Nanobody variants against a bacterial DNA repair methyltransferase

A site where a β-strand lies beside a helix poses two chemical problems at once. Polar groups need new partners when a binder displaces their water, and nonpolar side chains need a surface that matches their shape. Here the site belongs to the methylated-DNA–protein-cysteine methyltransferase of a Planctomycetota bacterium, and the binder is a 115-residue nanobody. All structures and binding effects described here are computed, and none is measured.

Target sequence: MHNRLAVAYLDSPLGELGLAAGEHGLIAVSLGKPMDNILPGLLNGRHDRGRGKSHPWEVLEQACGQIVEYLLSAREKFDVPLDLSIGTEFQRAVWRRLRRIKFGQTTTYRELADAAGKPGASRAVGNAVGANPLPIIIPCHRVLAAGDKLGGFSGGLGRKRKLLKIEGARWSK

Starting nanobody: QLQLVESGGGLVQAGGSMRLSCAASRNITLESNGWHRQAPGKQRELVAKIQPEIKLYADSVKGRFTISRDNTKNTVYLQMNSLKVEDTAVYYCAARNKRENRTYWGQGTQVTVSS

Modelled complex:
Amino acid sequence: MHNRLAVAYLDSPLGELGLAAGEHGLIAVSLGKPMDNILPGLLNGRHDRGRGKSHPWEVLEQACGQIVEYLLSAREKFDVPLDLSIGTEFQRAVWRRLRRIKFGQTTTYRELADAAGKPGASRAVGNAVGANPLPIIIPCHRVLAAGDKLGGFSGGLGRKRKLLKIEGARWSK
Amino acid sequence: QLQLVESGGGLVQAGGSMRLSCAASRNITLESNGWHRQAPGKQRELVAKIQPEIKLYADSVKGRFTISRDNTKNTVYLQMNSLKVEDTAVYYCAARNKRENRTYWGQGTQVTVSS
């Protein structure tokens, strides 16, 4: 069992999603990008272990089931275990703040930077948001640019709009 | 109360094809169905899963295996193409009903891929 990853691909209404999980939780979701872009060394890498004891395939199946329910408007929150050990301390702090943004709500990069205790660091926070290894699960799609404009999204703006529409969230064109 | 019976396994040469079937004892249309496999000395791993409008494939079988379901026969299929020696394993059918919060498993069928 040492250093094993479970990797699978989900054919979904958002197109193909790649998922990777380890013993300590879900590690990556690929949304519009190859898995190797999201999790460098995925096929050959090892990850720092947390306290999780789940079988990697069980985590992956849980995540897939929850994503499916979410995409079909049957779920608003995710409770699958996550392994964020690939991130720097700064990235993880930003990602934890992203997790507080509720279904159907949005924020801006400036507001997120303030909430993370990094006022004036909107660019660095934006970079961390873009480095989110778990789109959909960690809701980086809920972060808008100034004036509530859609801004960027690593999975492409089309997918960002679909996610926001599922949640009944609004943005400015 | 739900029984799953796998069939279609056996011996096949590398590069060959095989189709597994999983017959269910009752209607499984609303359930999540899947195939798992376990090679000797390894953990059981997901191969493919099907739900309405959703299909999931493990990385190791993507592009080679296809899961499908015939609801009129209460049967789930796994079409396996371009078989490799590393596909050798016991293949298990699984069905999960969210309402019951229970996963049902078949007894498994052996697939052996020879070089």

Numbering runs sequentially along each chain and follows no antibody scheme. Every change is in the nanobody and is judged against the working design, the best variant so far. At first that is the starting sequence, which has no reliable placement on the target.

The first trial makes K55→I in CDR2, replacing a lysine whose contacts cannot be assigned. This variant is predicted to be a weaker binder than the working design. It also lacks a dependable pose, so the contacts offer no explanation, and K55 stays.

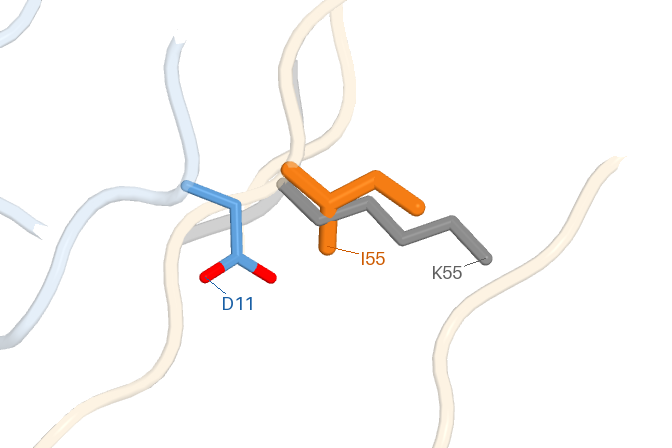
K55→I near target D11, with the old side chain in gray, the new one in orange and the target in blue. Only one of the repeated predictions is pictured each time, with dashes for its possible hydrogen bonds; the text goes by what most predictions agree on, which may be fewer bonds.

Next door, I54→F puts an aromatic ring in place of an isoleucine, again with no known partners. The change seems to help predicted binding and is carried forward. The nanobody now takes a defined position, with F54 against target L10 on the strand and C64, G65 and V68 on the helix. The broad ring probably bridges these two elements better than isoleucine can.

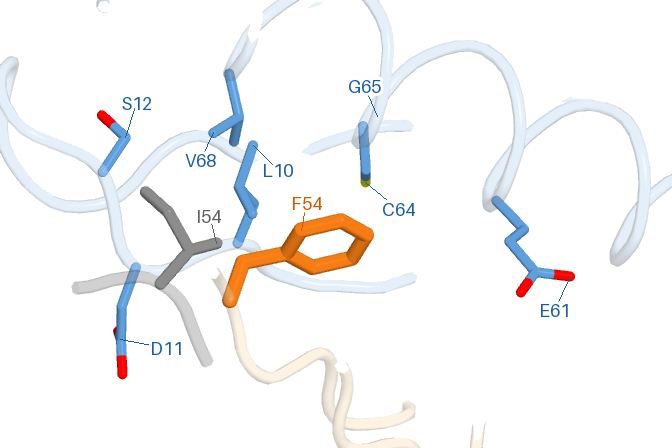
I54→F with target L10, C64, G65 and V68.

L56→Y enlarges a leucine that rests on target A8. The predicted verdict is strongly unfavorable, and L56 stays. The variant cannot be placed with confidence, perhaps because a long, rigid ring with a polar tip does not fit where leucine does.

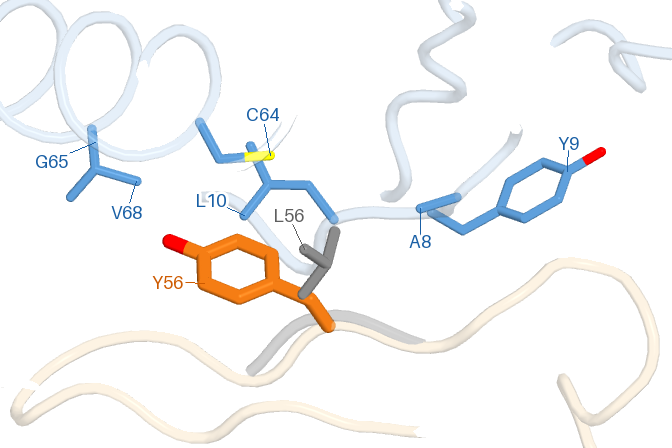
L56→Y laid onto the earlier design's pose, with target A8, Y9, L10 and C64.

The next trial combines F54→I, L56→E and Y57→S. F54 spans strand and helix, L56 meets target A8, and the backbone of Y57 hydrogen-bonds to that of target Y9. With these installed, the nanobody is expected to be a far inferior binder, and the set is dropped. No clear pose survives. Losing the ring at 54 and bringing a carboxylate to a nonpolar surface could both contribute.

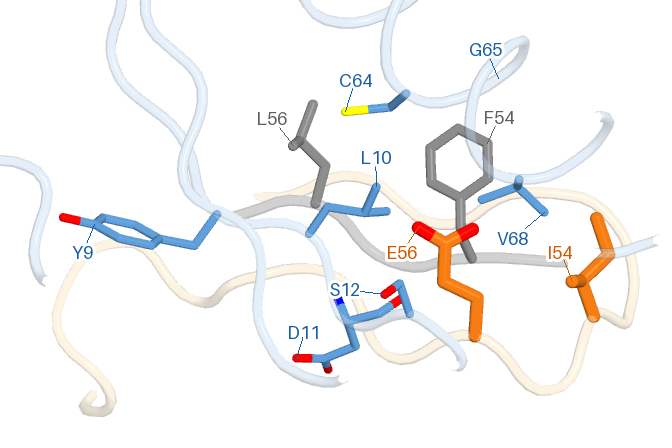
F54→I and L56→E laid onto the earlier design's pose, with target Y9, L10, C64 and V68.

E53→L, K55→F and A58→F add hydrophobic surface. E53 lies against target L72, while K55 grazes target Y9, L10 and D11, and A58 grazes target V7, A8 and W57. Modelled binding deteriorates sharply, and none of the three is kept. The placement becomes uncertain, so the cause cannot be traced, though extra hydrophobicity is evidently not enough in itself.

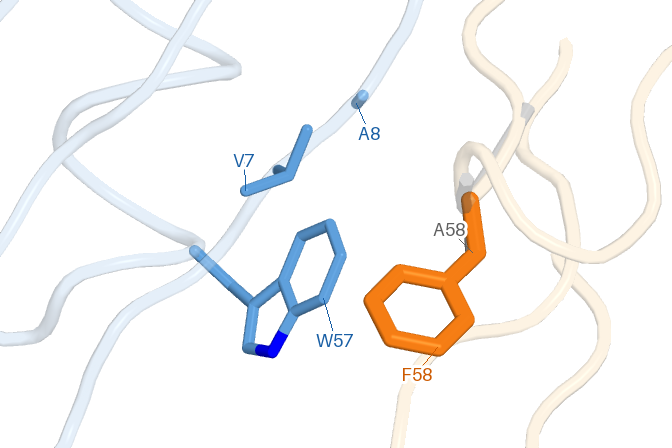
A58→F laid onto the earlier design's pose, with target V7, A8 and W57.

Q51→R, F54→V and K55→F alter a glutamine with no lasting target contact, the bridging ring and the lightly engaged lysine. Interaction with the target is predicted to be strongly disfavored, and the working design stands. Again there is no trustworthy pose, and the effects of the three changes cannot be separated.

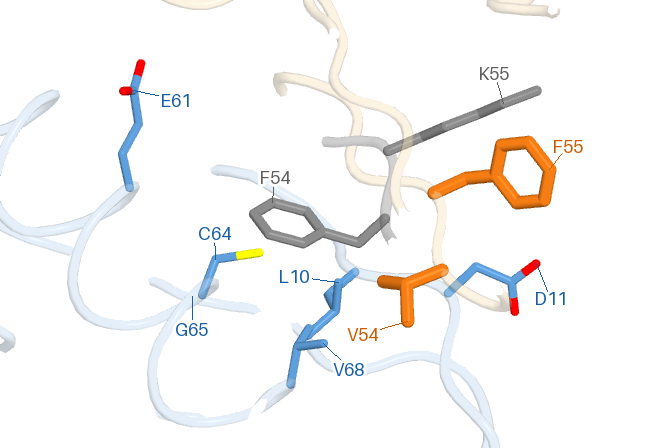
F54→V and K55→F with target L10, D11, C64 and V68.

Y57→F removes the hydroxyl from the residue that pairs with the backbone of target Y9. This variant is predicted to bind about as well as the working design, which keeps Y57. Phenylalanine makes the same main-chain hydrogen bond, suggesting that the hydroxyl contributes little.

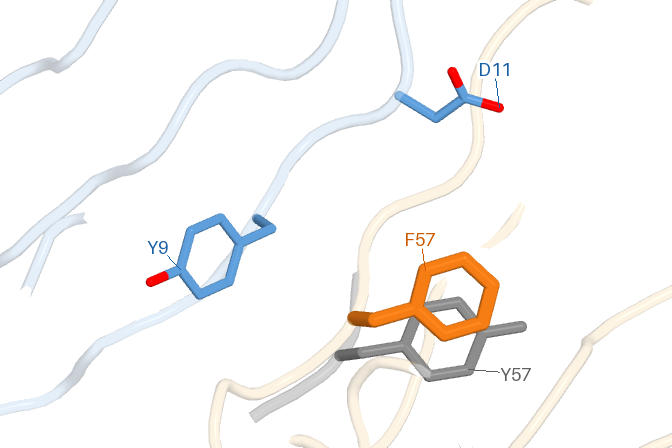
Y57→F with target Y9 and D11.

L30→F in CDR1 comes together with P52→A and F54→V. Neither L30 nor P52 touches the target consistently, while F54 lies on target L10, C64, G65 and V68. The combination seems to help predicted binding greatly, and all three changes enter the working design.

F30 still has no steady partner, A52 brushes target L72, and V54 touches target L10 and V68. Elsewhere, binder E45 gains packing on target W57, binder K49 trades its salt bridge with target E61 for a hydrogen bond to that residue's backbone, and binder E31 approaches the like-charged target E69. Such scattered effects suggest that the nanobody has settled differently. Removing proline may relax CDR2, but no variant tests that alone.

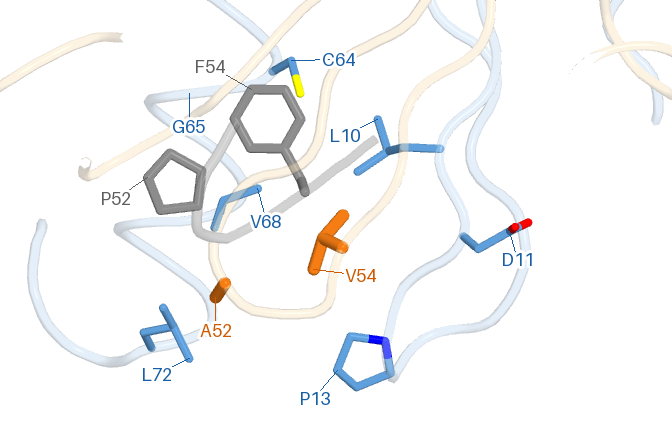
F54→V and P52→A with target L10, P13, V68 and L72.

K55→R keeps the positive charge on a residue that now hydrogen-bonds to target D11, backbone to backbone. The computed verdict is neutral, and K55 is retained. Arginine preserves the bond, as one would expect of a contact that uses neither side chain.

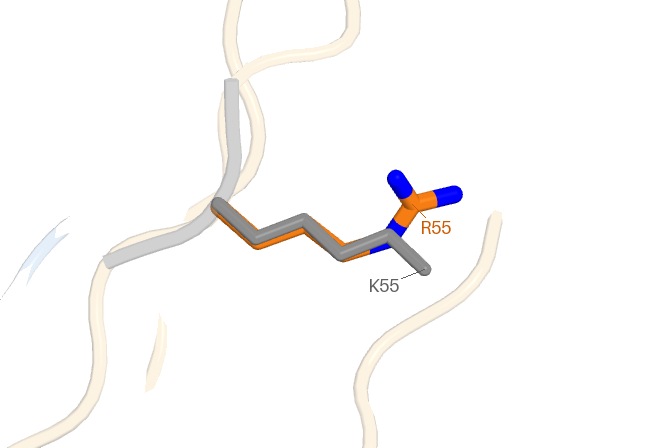
K55→R, with no target residue close enough to be drawn.

Q51→K, K55→R and L56→M are tried together. In the current pose Q51 rests on target V68, K55 pairs with target D11, and L56 nestles among target A8, Y9, L10, L60 and C64. With these changes the nanobody is predicted to be a much poorer binder, so they are set aside. K51 keeps the V68 contact and adds a salt bridge to target E69, and R55 keeps the backbone bond. However, M56 loses target L60, and binder K49 loses its bond to target E61. Whatever the new ion pair contributes, it does not rescue the set.

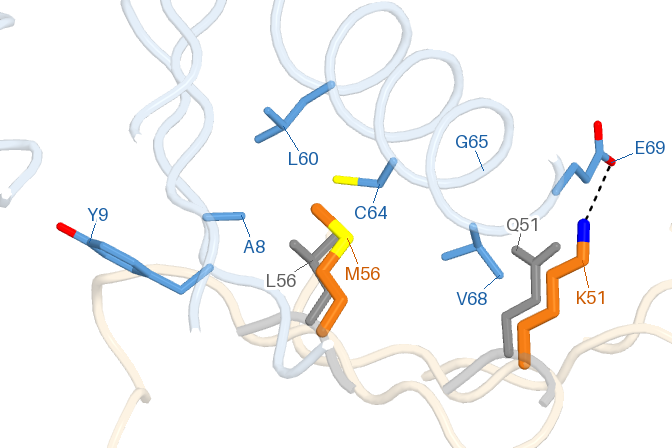
L56→M and Q51→K with target A8, L60, C64, V68 and E69.

Q51→K alone then replaces the glutamine lying on target V68. The modelled interaction is strongly disfavored, and Q51 stays. This time the pose itself is uncertain. The lysine could therefore account for the previous loss, possibly because a charge is costly to strip of water beside a nonpolar part of the helix.

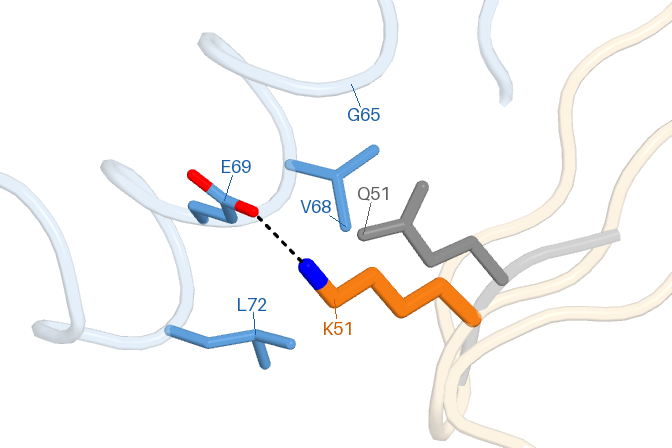
Q51→K with target G65, V68, E69 and L72.

V54→F returns the ring to a position where valine touches target L10 and V68, now with F30 and A52 present. This variant is predicted to be a much stronger binder and becomes the working design. The ring takes a different seat from before, against target S12 and P13 in the loop and V68, L71 and L72 on the helix. That wider packing probably outweighs the loss of the hydrogen bond from binder K49 to target E61. It also suggests that the earlier triple change gained in spite of its valine.

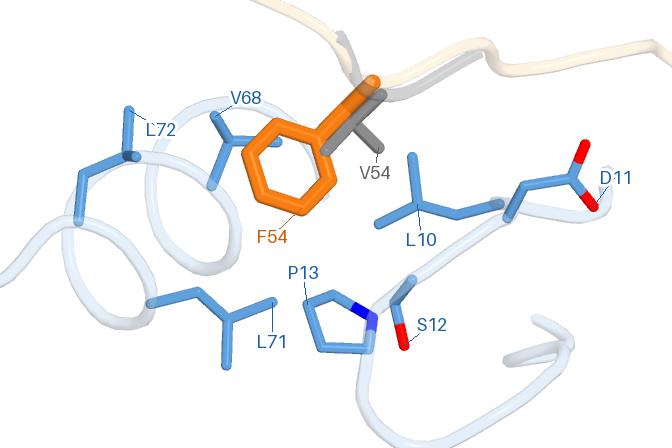
V54→F with target S12, P13, V68, L71 and L72.

F54→Y, L56→T and A58→G alter that ring, the leucine between strand and helix, and an alanine now resting on target W57. Predicted binding persists about unchanged, and the set is not adopted. Y54 keeps the ring's partners except target L71, while T56 and G58 make only glancing contacts. The contacts do not explain why this thinner packing costs so little, and the changes may offset one another.

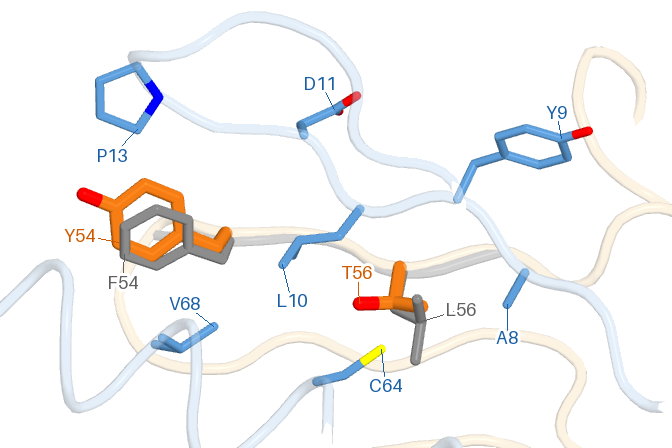
F54→Y and L56→T with target A8, L10, P13, C64 and V68.

F54→I puts a branched aliphatic side chain where the ring lies between the target's loop and helix. The interaction is computed to be strongly disfavored, and F54 is kept. Isoleucine reaches only target L10 and V68, as valine did. Binder H36 gains packing on target E61, but binder L56 slips off target L60. A β-branched residue seems too short to cover the surface from target P13 to L72.

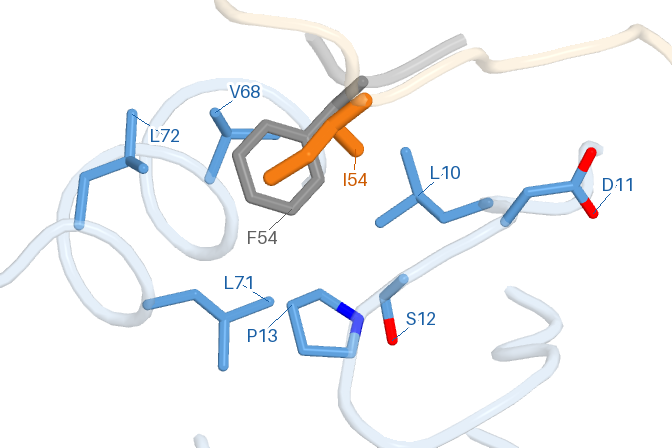
F54→I with target L10, P13, V68, L71 and L72.

L56→F, Y57→M and A58→I change the nestled leucine, the tyrosine paired with target Y9 and the alanine on target W57. This variant is predicted to be a weaker binder and is not kept. M57 holds the backbone bond and I58 still meets target W57, but F56 retains only target A8 and C64, and binder L46 loses its contact with target W57. A poor fit for a ring at 56 would agree with the tyrosine result, although added bulk at 58 may also matter.

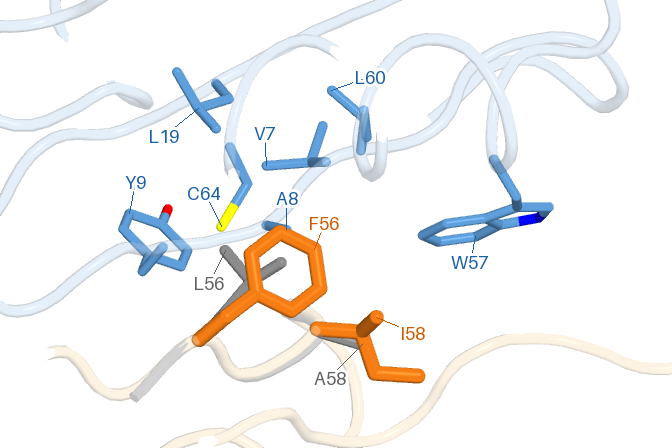
L56→F and A58→I with target A8, Y9, W57, L60 and C64.

The best design overall carries L30→F, P52→A and I54→F. It has a confidently modelled interface and is predicted to bind far better than the start.

Final nanobody: QLQLVESGGGLVQAGGSMRLSCAASRNITFESNGWHRQAPGKQRELVAKIQAEFKLYADSVKGRFTISRDNTKNTVYLQMNSLKVEDTAVYYCAARNKRENRTYWGQGTQVTVSS

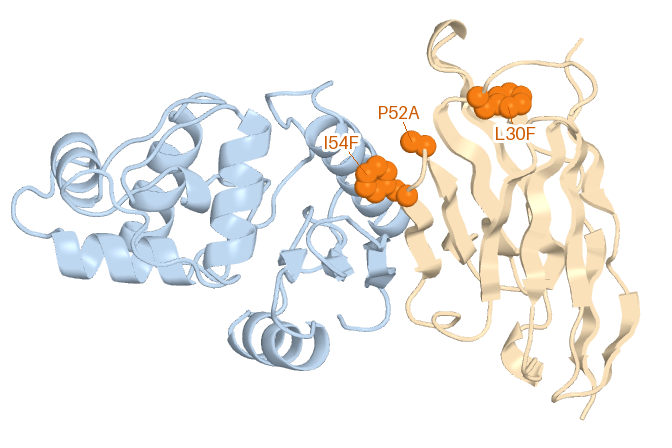
The whole final complex, with the target in pale blue, the binder in pale orange and the side chains that differ from the start as orange spheres.

The predictions favor a binder that runs its backbone along the target's strand, with binder K55, Y57 and D59 hydrogen-bonded to target D11, Y9 and V7, respectively. Conservative changes at 55 and 57 are tolerated, though isoleucine at 55 fares worse in the starting design. The framework extends the interface through contacts that no trial tests directly: binder E45 and L46 lie on target W57, binder H36 hydrogen-bonds to target E61, and binder K62 forms a salt bridge with target E16.

The clearest side-chain preference is for an aromatic ring at binder position 54, reaching target P13, V68, L71 and L72. It does best alongside F30 and A52, whose separate roles are unresolved. The predictions also favor neutral glutamine at 51, leucine at 56 and a small residue at 58, with threonine at 56 tolerated in one combination. They argue against a positive charge at 51 even when it can form a salt bridge, against β-branched residues at 54, and against aromatic bulk at 56.